Binder mutants against shikimate kinase from Bacillota

Target sequence: MSSIVLIGFMGAGKTTVGKELVKKGFELIDTDAYIEACEKMSISDIFVQKGEDYFRQAETKALKTLLVQDKQFVISCGGGMPLREENRKLLKKLGMVVYLRIQPETVLARLKGDTTRPLLKGDDSGERVRTLMKQREAHYLSGADFVLDVDQKTSGELAEEIFKEF

Starting binder: SVTLNPEEFKLFFKYAKYFLLIFRAKSEGEFEKMKEEVKKILGEEELKEMLKFFENPKHFDYFLEFLADFDDYDKLFGIN

In silico complex, binder last:
């Protein structure tokens, strides 16, 4: 059975859109929560006790585990999951990969609001967020079957578009 | 991507939620309010150490990458 896979940068609404798709009969898997359940540890404890590389391997393992289940899900992926080529291949095997694409300005507004005030000496957080988004764009595009721009749309509207494409 | 050693990871997860509360302030008034709330929790010296930790560009970039990896950071850090 083919799943719906949601990828994208922070603030794109992956889980919120996923919850709207649950209303259409899908079962939602949030990959971060799935990993925590499998490891019986919070993500922060995994990083502190076992390290980041272990967590990244746990992400890949979760995708392999979902792939061998003959079930249809909506899979809301952590934003770092599509950054590795192995994961991108597994995501495409799981189903239709939807890149929920958000504009940098929308991310900054949701994350910080008015950014004219420096928090730290030499604060360039807006530019750093834009740079990070630019660095990730190729990975998200490479991993995606369908790109959906999320700015100016509700989660319900986005879920309808995804459902029609599926 | 940025890599932290084990000691940096411990400090990151000790400080990240408090830094996030201050970082996402929407106004100067909210910024000062959040800074005072964090000071009440950590104390003045630990607040200074937290801010110094995130003045390091390596640690700040890691913070941004971590937020980008984990959409529900309020839940992850136990905020609210």
């Amino acid at each position: 059975m083919s799943s719906i896979v949601l990828i994208g940068f922070m603030g794109a609404g992956k889980t919120t859109v996923g919850k709207e798709l649950v209303k259409k009969g899908f079962e939602l898997i949030d990959t971060d929560a799935y990993i925590e359940a499998c490891e019986k540890m919070s993500i922060s404890d995994i990083f502190v006790q076992k390290g980041e590389d272990y967590f990244r391997q746990a992400e890949t393992k979760a995708l392999k585990t979902l792939l061998v289940q003959d079930k249809q899900f909506v899979i809301s992926c952590g934003g770092g999951m599509p950054l590795r080529e192995e994961n991108r291949k597994l995501l495409k095997k799981l189903g239709m990969v939807v890149y929920l694409r958000i504009q940098p300005e929308t991310v900054l507004a949701r994350l910080k609001g008015d950014t004219t005030r420096p928090l730290l000496k030499g604060d360039d957080s807006g530019e750093r967020v834009r740079t990070l988004m630019k660095q990730r764009e190729a990975h998200y595009l490479s991993g995606a079957d369908f790109v959906l721009d999320v700015d100016q749309k509700t989660s319900g509207e986005l879920a309808e578009e995804i459902f029609k494409e599926f | 991507s940025v890599t932290l050693n084990p000691e940096e990871f411990k400090l990151f997860f000790k400080y990240a939620k408090y830094f996030l509360l201050i970082f996402r302030a929407k106004s100067e008034g909210e910024f000062e309010k959040m800074k005072e709330e964090v000071k009440k929790i950590l104390g003045e010296e630990e607040l200074k150490e937290m801010l110094k930790f995130f003045e390091n560009p390596k640690h700040f970039d890691y913070f941004l990458e971590f937020l980008a990896d984990f959409d529900d950071y309020d839940k992850l850090f136990g905020i609210n």

All structures and outcomes here are computed predictions, and none has been tested by experiment.

1. Do the binder changes Phe13Thr and Ala68Gln weaken or strengthen binding? Prediction: They weaken it greatly, so the starting design stays. In the first helix, Phe13 lies against target Ser44, Phe47 and Val48, while the smaller threonine reaches only Val48. In the fourth helix, Gln68 trades alanine's contact with target Phe9 for Leu132. Lost aromatic packing, a poorly fitting glutamine or both may be responsible.

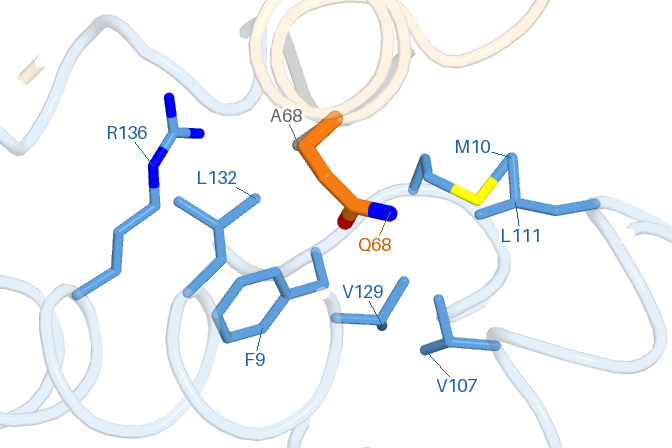
Ala68Gln, with the old side chain gray, the new one orange, and target residues including Phe9 and Leu132 blue. Each close-up shows one of several predicted models, with close polar atoms joined by dashes; the text counts only contacts that most of the models share.

2. How does the Lys26Gly, Phe31Lys mutant stack up against the best design so far? Prediction: Roughly level, and it is not kept. Loop residue Lys26 hydrogen-bonds to the target backbone at Ala109 and Arg110, whereas glycine makes a backbone bond with Asp114. Lys31 loses phenylalanine's packing against target Arg117 and Leu119, but binder Glu28 now meets Arg117, perhaps compensating.

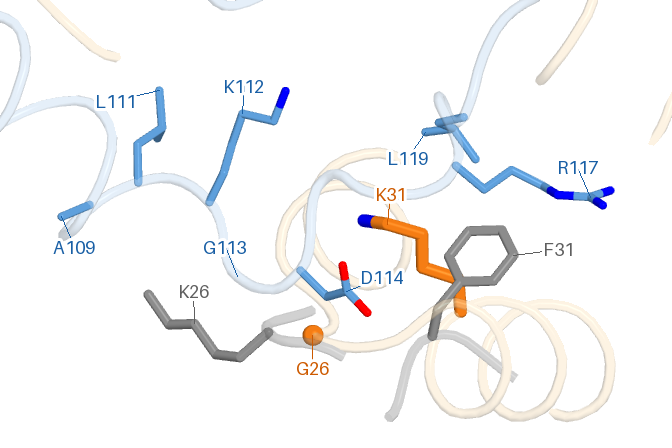
Lys26Gly and Phe31Lys near target Ala109, Asp114, Arg117 and Leu119.

3. Consider Lys26Asp with Ser27Gln. Do they raise, lower or preserve binding? Prediction: They lower it and are dropped. Asp26 gives up lysine's hydrogen bonds to the target backbone. Its loop neighbor Gln27 settles against target Lys112, which loses its contact with binder Phe23. The new contact seems too little to cover these losses.

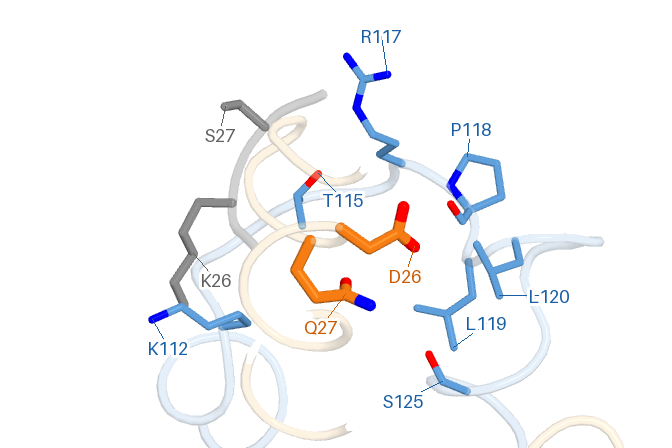
Lys26Asp and Ser27Gln near target Lys112, Arg117 and Leu119, with the old binder laid onto the new pose.

4. Is binding impaired by Phe13Met and Ser27Asp? Prediction: No, it is preserved, though neither is kept. Met13 only grazes target Ser44 and Val48, and Asp27 just reaches target Asp114. The ring at binder position 13 therefore appears dispensable, at least in this pairing.

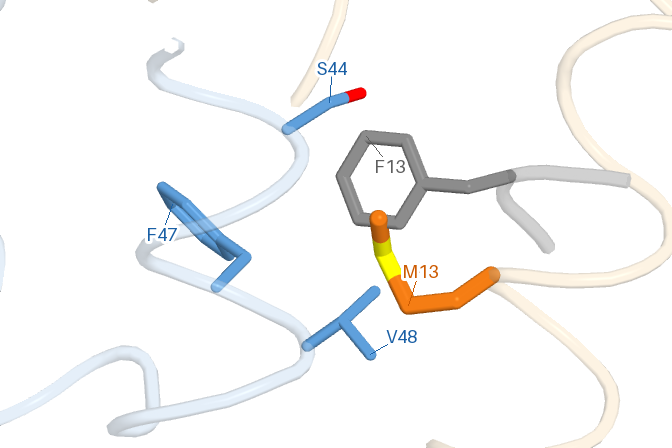
Phe13Met beside target Ser44, Phe47 and Val48.

5. Do Tyr62Arg and Ala68Lys weaken or strengthen binding? Prediction: They weaken it greatly and are dropped. Arg62, in the fourth helix, forms a salt bridge with target Glu52 but lies near Arg56. Lys68 adds contacts with target Met10, Leu132 and Met133 but approaches Arg136. Repulsion from these target arginines may outweigh the gains.

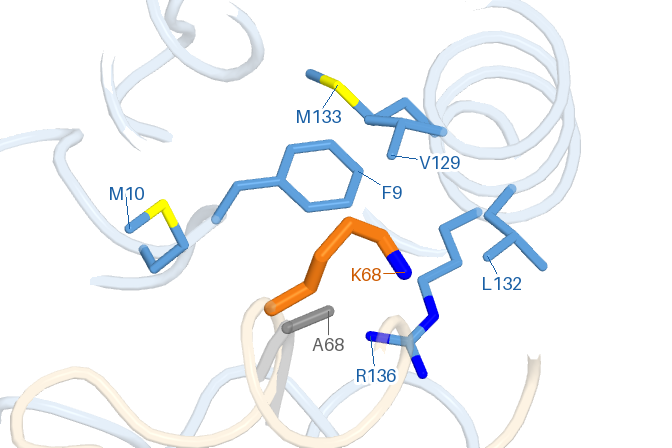
Ala68Lys among target Phe9, Met10, Leu132, Met133 and Arg136.

6. How does the Lys26Asp, Glu55Tyr mutant compare with the best design so far? Prediction: Ahead of it, and both changes carry forward. Asp26 again loses the bonds to the target backbone, and Tyr55, in the third helix, lacks glutamate's contact with target Leu120. Elsewhere, binder Thr3 gains a hydrogen bond to target Glu52, and binder Phe9 meets target Val48. Contacts at the changed positions do not explain the gain.

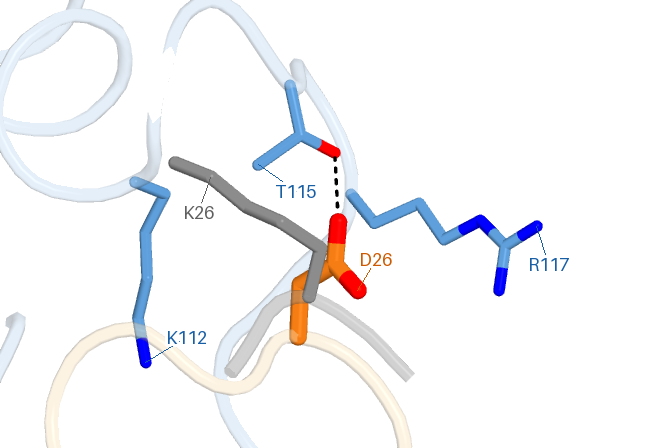
Lys26Asp near target Lys112, Thr115 and Arg117, with the old binder laid onto the new pose.

7. Consider Phe9Met with Phe70His in the binder. Do they raise, lower or preserve binding? Prediction: They raise it, and both are kept. Met9 covers target Phe47 and Val48 as phenylalanine does. In a loop, His70 lets go of target Ile43, stays against Asp32, Phe47 and Phe55, and adds a hydrogen bond to Asp32. A polar ring plausibly suits this partly acidic patch, though neither change is tested alone.

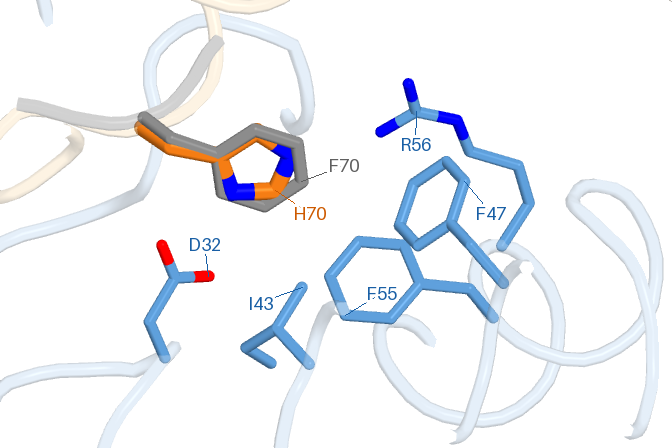
Phe70His among target Asp32, Ile43, Phe47 and Phe55.

8. Is binding impaired by Arg24Tyr and Asp26Glu? Prediction: Yes, and both are dropped. At the end of the first helix, Tyr24 rests on target Leu111, which arginine only brushes. Glu26, like aspartate, hardly reaches the target. These contacts leave the decline unexplained.

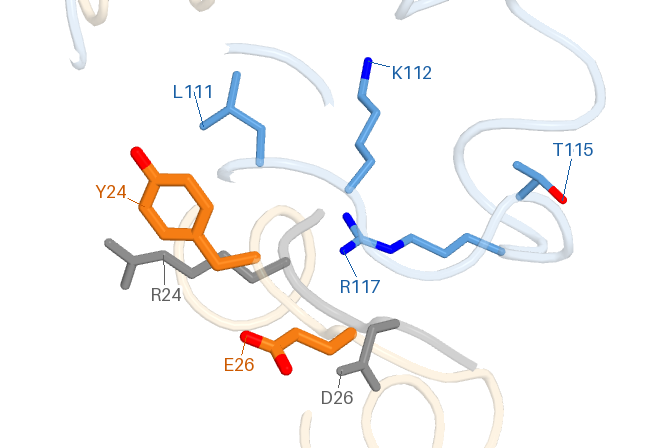
Arg24Tyr and Asp26Glu near target Leu111, Lys112 and Arg117.

9. Do Met9Val and Leu67Ser weaken or strengthen binding? Prediction: They weaken it and are not kept. Val9 still meets target Phe47 and Val48, and Ser67 still meets target Met10, but smaller side chains probably bury less nonpolar surface. Binder Tyr62 also loses its hydrogen bond to target Glu52, and binder His70 shifts from target Phe47 to Ile43.

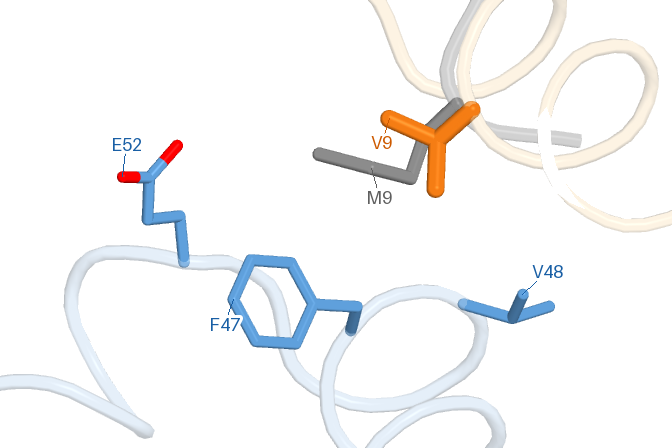
Met9Val beside target Phe47, Val48 and Glu52.

10. How does the Phe31Met, Asp71Glu mutant stack up against the best design so far? Prediction: Roughly level, so it is set aside. In the second helix, Met31 loses most of the ring's contact with target Leu119 and Leu120. Loop residue Glu71 keeps the salt bridge to target Lys14 and adds hydrogen bonds to Lys14 and Thr15. The two effects may cancel.

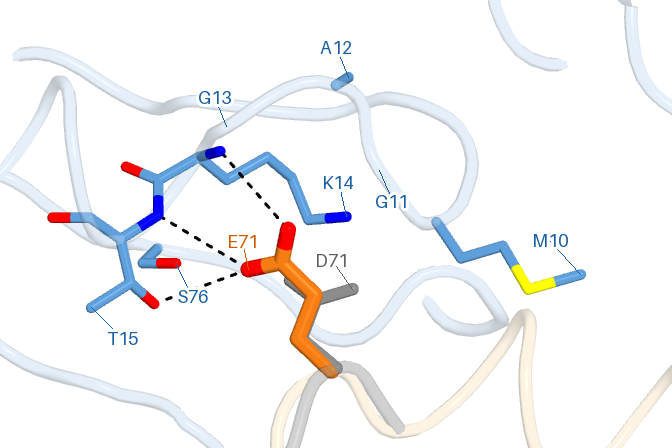
Asp71Glu beside target Lys14 and Thr15.

11. Consider Lys48Glu with Pro57Asp. Do they raise, lower or preserve binding? Prediction: They preserve it and are not kept. Binder position 48 has no lasting target contact in either form. Asp57 makes a salt bridge with target Arg128, which proline only skims. That arginine already pairs with binder Asp61, so a second partner may add little.

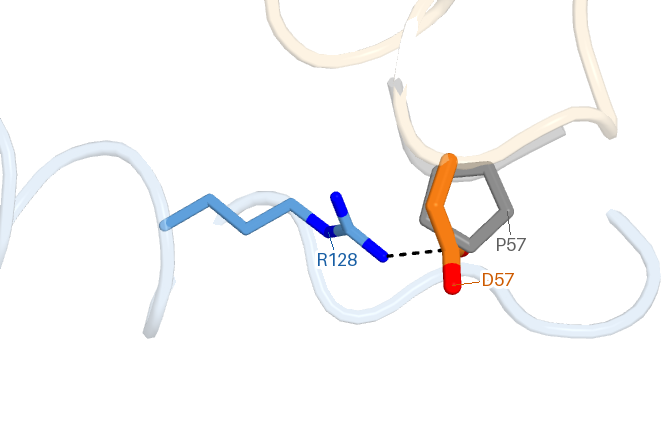
Pro57Asp beside target Arg128.

12. Is binding impaired by His70Leu and Asp71His? Prediction: Yes, severely, and both are dropped. Leu70 touches target Asp32 and Ile43 but loses the hydrogen bond to Asp32 and the packing against Phe47 and Phe55. His71 hydrogen-bonds to target Asp30, Asp32 and Ser76 through Gly78, but forfeits the salt bridge to Lys14. The new bonds apparently cannot replace the ring, the charge pair or both.

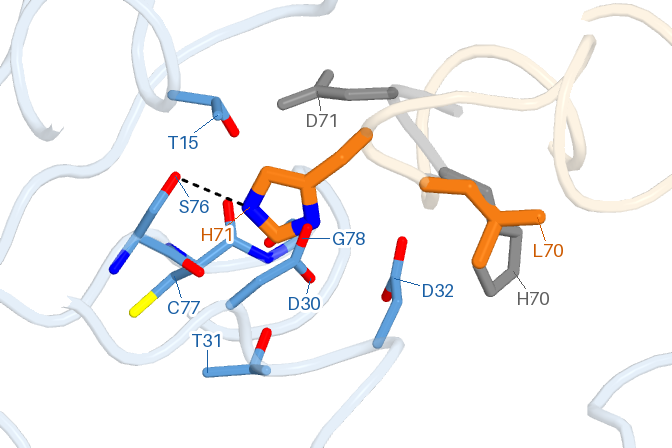
His70Leu and Asp71His near target Asp30, Asp32, Ser76, Cys77 and Gly78.

13. Do Asp26Lys and Leu76Ile weaken or strengthen binding? Prediction: They strengthen it, and both carry forward. The restored Lys26 lies against target Gly113, while Ile76, in the fifth helix, keeps leucine's contact with target Ile43. Binder Phe19 and Phe23 gain contact with target Leu120, and binder Leu64 with target Ser125. Closer packing along this stretch may explain the gain, but either change could cause it.

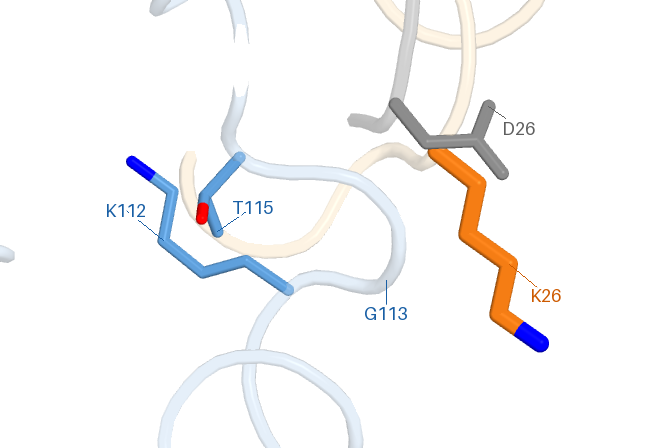
Asp26Lys near target Lys112, Gly113 and Thr115.

14. How does the Asp69Leu, Lys75Arg mutant compare with the best design so far? Prediction: Behind it, and it is dropped. Asp69, at the end of the fourth helix, forms salt bridges with target Arg56 and Arg136. Leucine loses both and rests on target Phe9 and Gly79. New bridges from binder Arg75 to target Glu36 and binder Glu65 to target Arg136 seem not to make up the difference.

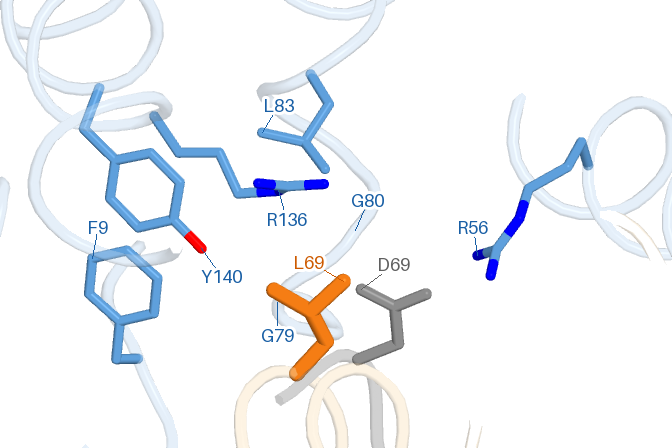
Asp69Leu among target Phe9, Arg56, Gly79 and Arg136.

15. Consider Met9Phe with Ser27Asn. Do they raise, lower or preserve binding? Prediction: They preserve it and are not kept. Binder Phe9 covers target Phe47 and Val48 just as methionine does, and Asn27, like serine, only grazes target Leu119. This suggests, without proving it, that His70 matters more than Met9 in mutant 7.

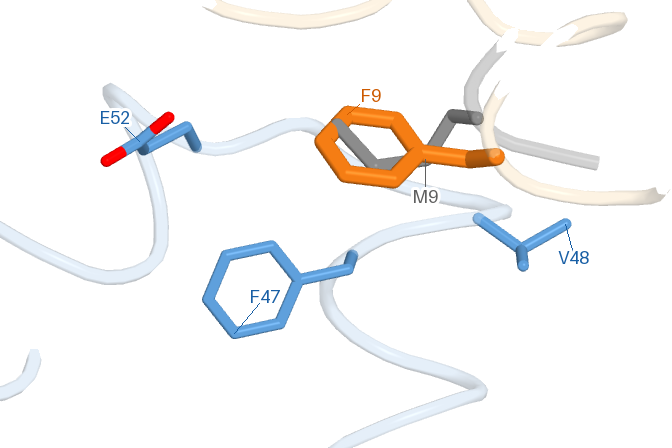
Met9Phe beside target Phe47, Val48 and Glu52.

The best design overall is mutant 13, predicted to bind far better than the start. It carries Phe9Met, Glu55Tyr, Phe70His and Leu76Ile, with lysine back at position 26.

Final binder: SVTLNPEEMKLFFKYAKYFLLIFRAKSEGEFEKMKEEVKKILGEEELKEMLKFFYNPKHFDYFLEFLADHDDYDKIFGIN

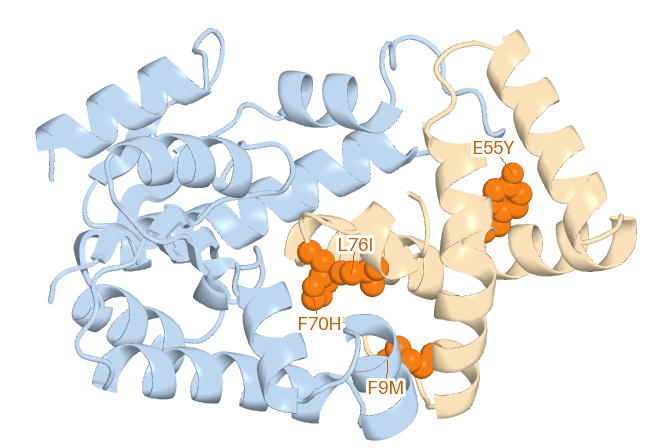
The final complex, with the target pale blue, the binder pale orange and side chains that differ from the start as orange spheres.

What does this target want from a binder? The predictions favor acidic side chains facing its positive charges: binder Asp69 between target Arg56 and Arg136, an acid at 71 for target Lys14, and binder Asp61 for target Arg128. They also favor a small residue at binder position 68 and a hydrogen-bonding ring at 70, beside target Asp32.

Nonpolar packing completes the modelled interface. Methionine or phenylalanine at binder positions 9 and 13 faces target Phe47 and Val48. Binder Leu67 meets target Met10, and binder Ile76 meets target Ile43. Binder Phe19, Ile22, Phe23, Phe31 and Tyr55 gather around target Leu120.

Because the changes come in pairs, single-position lessons remain inferences. With that caution, the predictions favor avoiding positive charges at binder positions 62 and 68, small side chains at 9, 13 and 67, and the loss of the ring at 70 or the acids at 69 and 71.